# Fitting a nanobody to a TIGR02301 family protein

How does a binder cover a surface that is both charged and oily? The target here, a TIGR02301 family protein from Parvularcula, offered a mostly helical site where arginine, lysine and aspartate lay beside nonpolar and aromatic side chains. Burying a nonpolar group is usually favorable, but taking a charge out of water is costly unless it finds a partner.

Target sequence: MRRTGILWLLAAGLIGGLAPPAAAQIEAREAFMERQDLLVRLAGHFGALHRLDQLCGRGYEDDRFRKRMREIVPLEVPMGATRLDMVEAFNTGYRNMSRVYLSCSAEAAAAYESEARESLSVVDRLARPFQRQRQE

Starting nanobody: QVQLVESGGGLVQAGGSLRLSCAASRSISSLFLMGWYRQAPGKQRELVADIYSSGSTDYADSVKGRFTIARDNAKNTAYLQMNSLKPEDTAVYYCNAAPDDPPLTDLWGQGTQVTVSS

Structure prediction before any mutation:
């Protein structure tokens, strides 16, 4: 009757709480840090594009890049630091374009195309983990 | 600093109406954009309606003709009139606001629950 009181707490708890191998933990952290950096970069490009749209595109009240960021930024839970970095990067990208370009010049239009191309490159990098998984 | 406080949520039967309010703690004469977003359990936060300081508005397709956004700059308040409510409108509703510069803020209300029973 003494063995009926023995609990499987340690074995069950250890099995249910197994940590991944150290190499997998390092790879997971590196992928996470890259994703967070790419999100901050994307926000910077969207800030620039928001201003360039105002100058050369849809105007002040058709703000597709700002609207998209307002949807994306809150999804970065629980990463408060990344949320704030994305907001700052967006606003910095916006202000940088405002300082350099006063109107829709040929140079502003070229900057728009460059920023759009770079933003697509960032999106492609954000999608790479899914693309590799699907190819297998 | 500016705080956003939502009110007017609650439980309502399908086909009913609610009016949400979002009050800014300070003058909003510098706020270019105010808007409402919603998040249902297990779903992404989505735009419901935006209103600019000019009075221009934008709506999600799912709410056009049923919801109306308005603002009173003198009262620092935005309103969302929600008519013909459906069970799929059940969500937490968040107010967001931004000035023209900086164009993006992390300025959100705490949210107000809207529940539409069938």

All structures and binding outcomes below were computed, not measured. Residues are numbered sequentially along each chain, without an antibody numbering scheme.

At the start, the binder's CDR3 loop laid Pro103 and Leu104 against the target's nonpolar patch around Phe90. Binder Asp50, Asp58, Asp101 and Asp106 formed salt bridges with target Arg70, Lys67, Arg95 and Arg83, respectively. Each step edited the best design so far, called the parent.

1. The predicted effect of L33V, D50G and N96I on binding, judged against the parent, was a large reduction. All three binder positions had engaged target Arg70: Leu33 in CDR1 by packing, Asp50 in CDR2 by a salt bridge and framework Asn96 by a hydrogen bond. The variant could not be placed reliably. Stripping the arginine of polar partners may have been costly, though no single edit could be blamed.

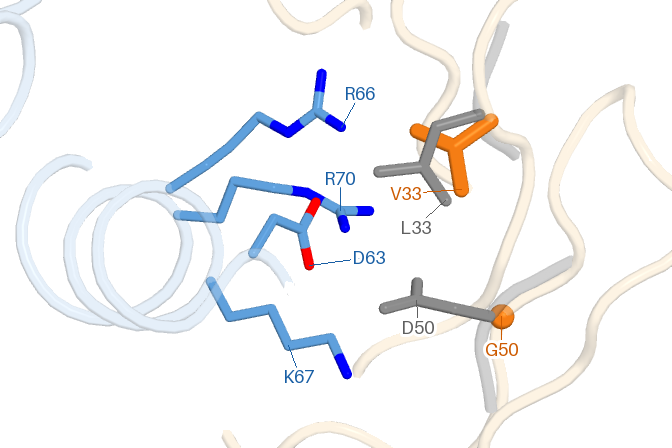
L33V and D50G overlaid on the parent's pose, with old side chains in gray, new ones in orange and target Asp63, Arg66, Lys67 and Arg70 in blue. Here and below, any dashes link polar atoms that lie close in one sampled model; a bond that most other predictions lack is treated as absent in the text.

2. Predicted binding with L104I worsened. Binder Leu104 had nestled against target Met69, Arg70, Val87 and Phe90. Isoleucine kept most of this, along with the backbone hydrogen bond to target Asn91, but traded Arg70 for Arg66. Since the two side chains are isomers, shape probably mattered: isoleucine branches closer to the backbone.

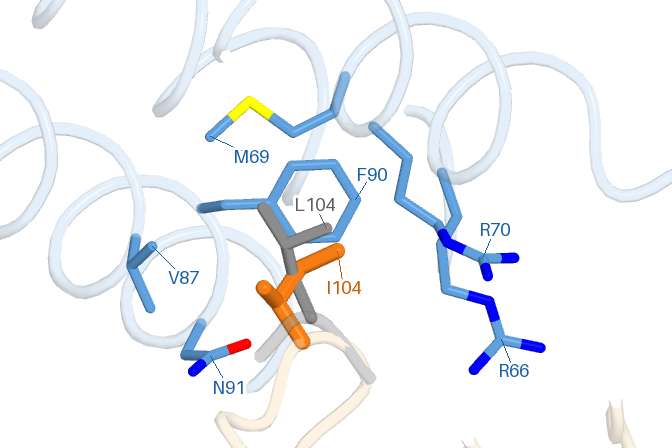
L104I among target Arg66, Met69, Arg70, Val87, Phe90 and Asn91.

3. With P103M in place, the binder was predicted to fall far short of the parent. Its Pro103 had rested on target His50, Phe90, Asn91 and Tyr94, with a backbone hydrogen bond to Arg66. Methionine gave no dependable pose, perhaps because proline's compact ring both fitted this aromatic surface and restrained the loop.

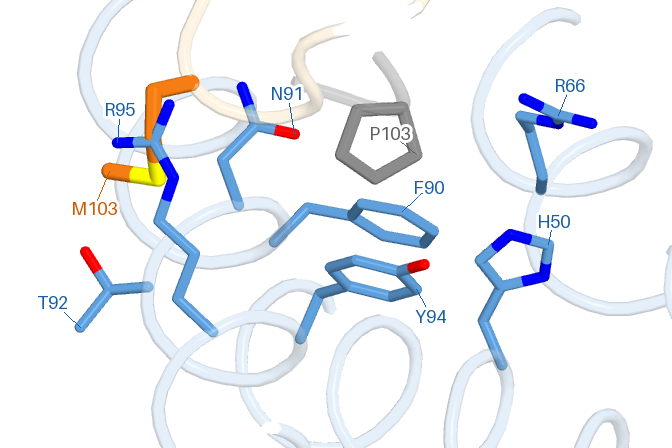
P103M overlaid on the parent's pose, near target His50, Phe90, Asn91 and Tyr94.

4. The computed effect of F32W, D50L and D106H was a steep drop in binding. In CDR1, Phe32 had lain against target Tyr60 and Arg66, while the binder's Asp50 and Asp106 paired with target Arg70 and Arg83. No convincing complex emerged. Losing acids opposite a basic surface was a plausible cause, although the bulkier tryptophan could also have contributed.

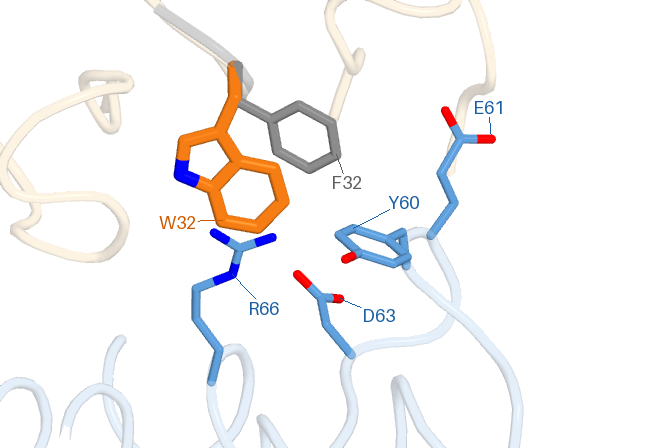
F32W overlaid on the parent's pose, beside target Tyr60, Glu61, Asp63 and Arg66.

5. Modelled binding with D101G worsened sharply. The edit removed the CDR3 side chain that had formed a salt bridge with target Arg95, and the binder's placement became uncertain. Glycine also loosens a backbone, so the loss may have involved loop shape as well as charge.

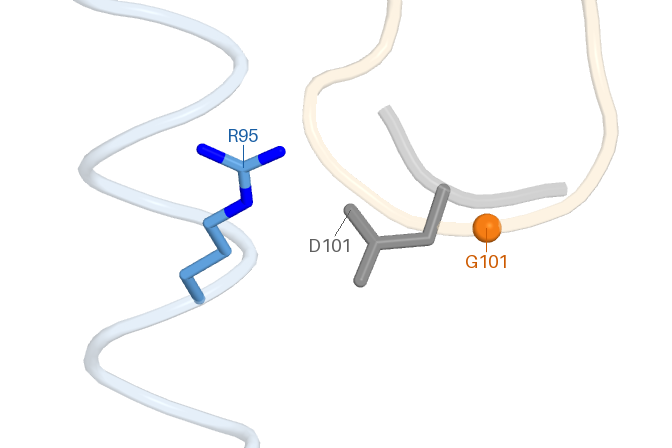
D101G overlaid on the parent's pose, opposite target Arg95.

6. With P103I in place, the binder underperformed the parent by a wide predicted margin. No trustworthy arrangement replaced proline's fit against target His50, Phe90, Asn91 and Tyr94. Together with the methionine result, this suggested that a nonpolar side chain was not enough without the ring's geometry.

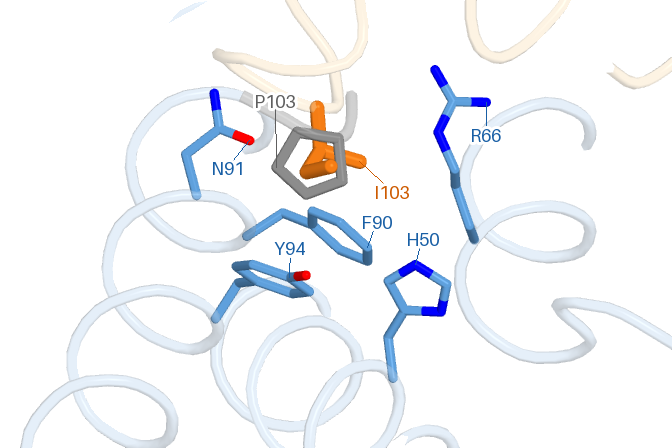
P103I with target His50, Arg66, Phe90, Asn91 and Tyr94.

7. The effect of F32Y, D101G and D106E was a large reduction in expected binding. These edits added a hydroxyl to the ring facing target Tyr60 and Arg66, removed the partner of Arg95 and lengthened the acid facing Arg83. The pose was unresolved. D101G had been very damaging alone, so little could be learned about its companions.

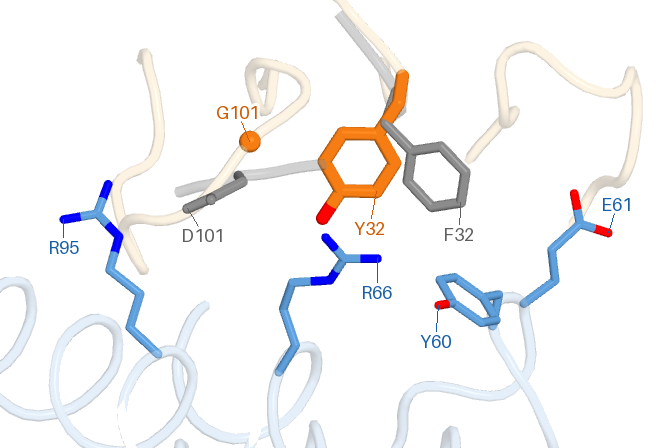
F32Y and D101G overlaid on the parent's pose, with target Tyr60, Glu61, Arg66 and Arg95.

8. Predicted binding with D100M fell steeply. Asp100, in CDR3, had only grazed target Tyr60 and Tyr94, yet the variant had no reliable pose. Those faint contacts did not explain the loss. The starting design remained the parent.

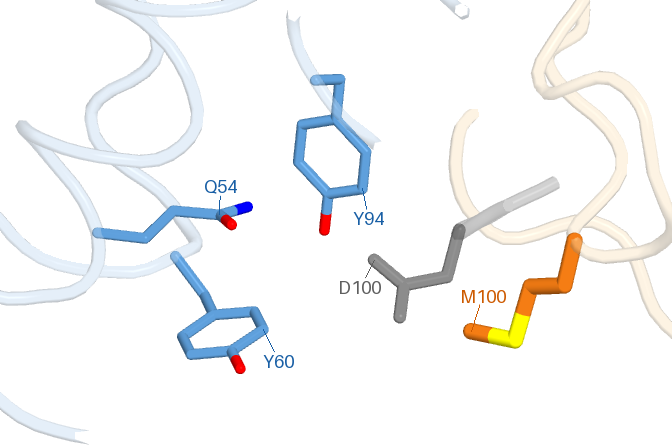
D100M overlaid on the parent's pose, near target Gln54, Tyr60 and Tyr94.

9. With Y52R, S56H and P102Y in place, the binder was predicted to outperform the parent. In CDR2, Tyr52 had packed against and hydrogen-bonded to target Asp63. Arg52 kept the packing and formed a salt bridge with target Asp62, despite lying near the like charge of Lys67. Binder Ser56 had hydrogen-bonded to target Glu61, whereas His56 lay against target Gly59 and Tyr60 and bonded to the latter's backbone. In CDR3, Tyr102 kept proline's contact with target Asn91 and also reached Arg95. The pose shifted: binder Asp50 switched from target Arg70 to Lys67, binder Phe32 left target Arg66 for His50 and Asp63, and binder Leu33 lost its packing on Arg70. The new charge pair and broader ring surfaces may have helped, but their shares could not be separated. All three edits were carried forward.

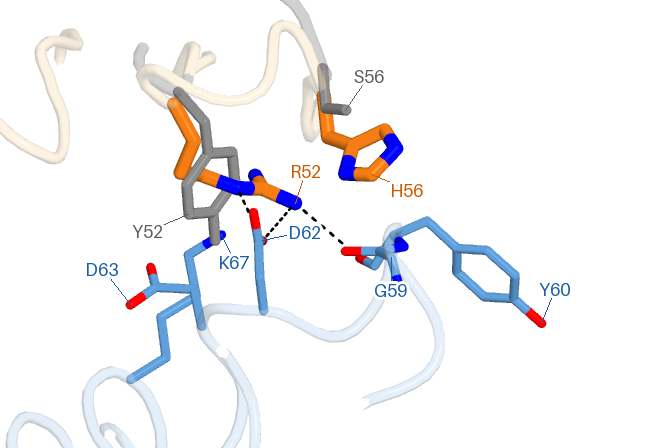
Y52R and S56H, with the old binder overlaid on the new pose, beside target Gly59, Tyr60, Asp62, Asp63 and Lys67.

10. The modelled effect of R52F, D58Y and A98D, judged against this new parent, was a large loss of binding. Binder Arg52 and Asp58 had formed salt bridges with target Asp62 and Lys67, while Ala98 in CDR3 just brushed target Arg66. The variant found no credible placement. Neutral rings cannot replace salt bridges, which may explain the loss, though the added acid was not tested alone.

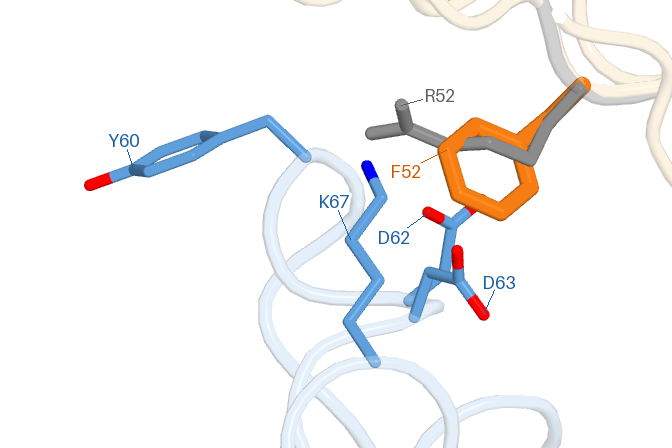
R52F overlaid on the parent's pose, near target Tyr60, Asp62, Asp63 and Lys67.

11. Computed binding with R52N, N96D and Y102R worsened greatly. In a shifted pose, binder Asp96 formed salt bridges with target Arg66 and Arg70, where asparagine had only skimmed Arg70. Binder Arg102 paired with target Glu88 but put a positive charge near Arg95, against which tyrosine had packed. Meanwhile CDR2 loosened: Asn52 made no lasting contact, Ser54 lost its hydrogen bond to target Asp62, and His56 stopped packing on target Tyr60. The new salt bridges apparently did not cover these costs, and the edits were dropped.

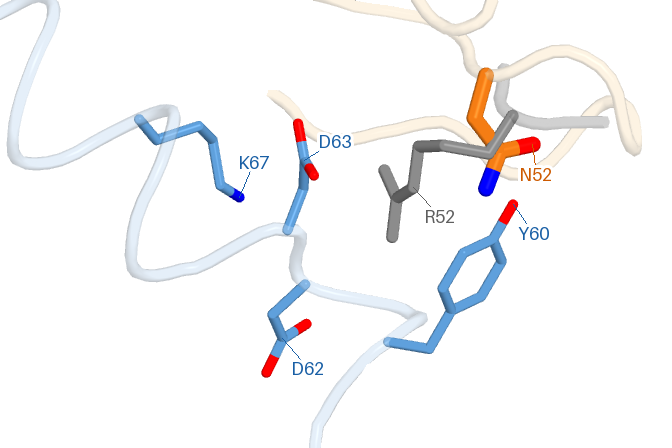
R52N with target Tyr60, Asp62, Asp63 and Lys67.

12. With L33M in place, the binder surpassed the parent in predicted binding. Its Leu33 had lightly touched target Asp63 and Arg66, and methionine merely grazed Arg66. Elsewhere, binder Phe32, His56 and Pro103 gained packing on target Arg66, Asp62 and Phe90, respectively, while binder Asp100 lost a backbone hydrogen bond to target Tyr94. The benefit seemed indirect, perhaps a better seating of the loops. Met33 was kept.

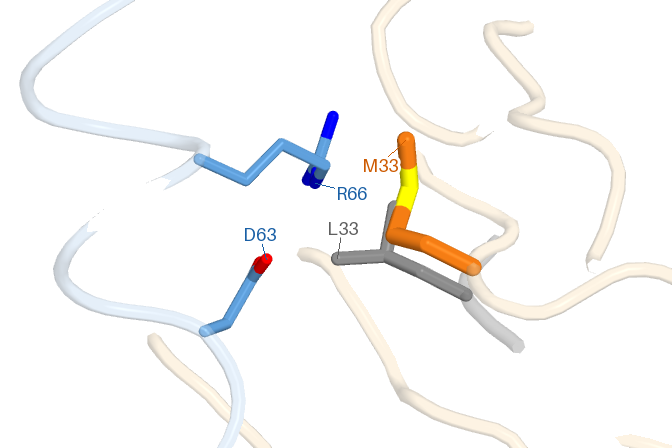
L33M beside target Asp63 and Arg66.

13. The predicted effect of D101Y was a severe reduction in binding. Binder Asp101 now held target Arg95 through a backbone hydrogen bond, which tyrosine could in principle also make, yet no dependable pose remained. As glycine had also fared badly, aspartate's size or charge probably helped position this stretch of CDR3.

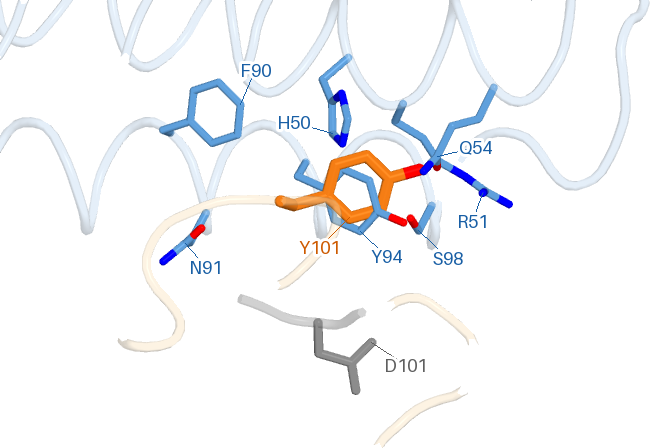
D101Y overlaid on the parent's pose, near target His50, Gln54, Phe90, Asn91 and Tyr94.

14. Expected binding with D100R improved. Like the aspartate before it, binder Arg100 scarcely reached target Tyr94. The changes came in CDR2, where Arg52 gained a hydrogen bond to the backbone of target Tyr60 and His56 lost its hydrogen bond and packing with target Asp62. These contacts offered no clear reason for the gain. The variant became the parent.

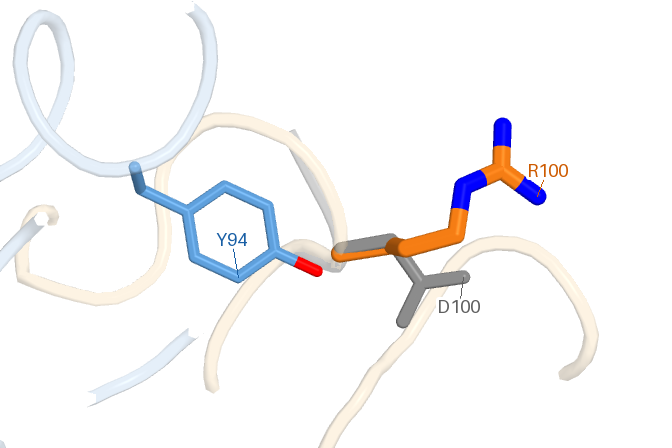
D100R next to target Tyr94.

15. With R100N in place, the binder was modelled to underperform the parent. Asparagine, like arginine, made only glancing contact with target Tyr94, and binder His56 regained its packing on target Asp62. Again the contacts left the result unexplained, and Arg100 stayed.

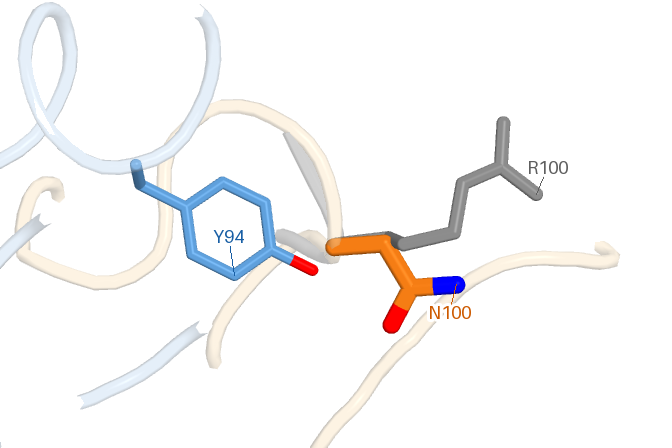
R100N next to target Tyr94.

The best design overall came from step 14 and carried L33M, Y52R, S56H, D100R and P102Y. It was predicted to bind far better than the start, with a confidently modelled interface.

Final sequence: QVQLVESGGGLVQAGGSLRLSCAASRSISSLFMMGWYRQAPGKQRELVADIRSSGHTDYADSVKGRFTIARDNAKNTAYLQMNSLKPEDTAVYYCNAAPRDYPLTDLWGQGTQVTVSS

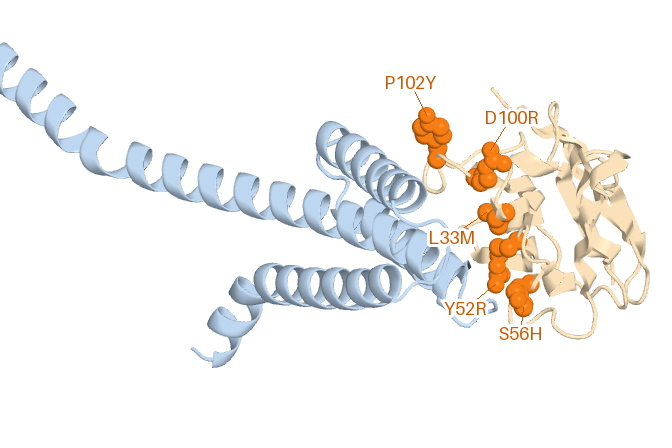
The final complex, with the target in pale blue, the binder in pale orange and side chains that differ from the start as orange spheres.

For this target, the predictions favored a closely fitted CDR3: Pro103 against target His50, Phe90 and Tyr94, and Leu104 against target Met69, Arg70, Val87 and Phe90. Beside them, binder Asp101 was best left alone, and Tyr102 covered target Asn91 and Arg95.

Around this core, the favored design matched charges locally. Binder Asp50 and Asp58 paired with target Lys67, binder Asp106 with target Arg66 and Arg70, and binder Arg52 with target Asp62. The rings of binder Phe32 and His56 packed near target Arg66 and Tyr60, respectively. Arg52, His56 and Tyr102 were supported only as a group, while Met33 and Arg100 each helped despite little direct contact.

The predictions argued against replacing the binder's Pro103 or Asp101, moving the branch of Leu104, or making combined edits that strip partners from the target's charges. They also cautioned against treating a lightly contacting position as free to vary, since edits at binder position 100 moved predicted binding in both directions.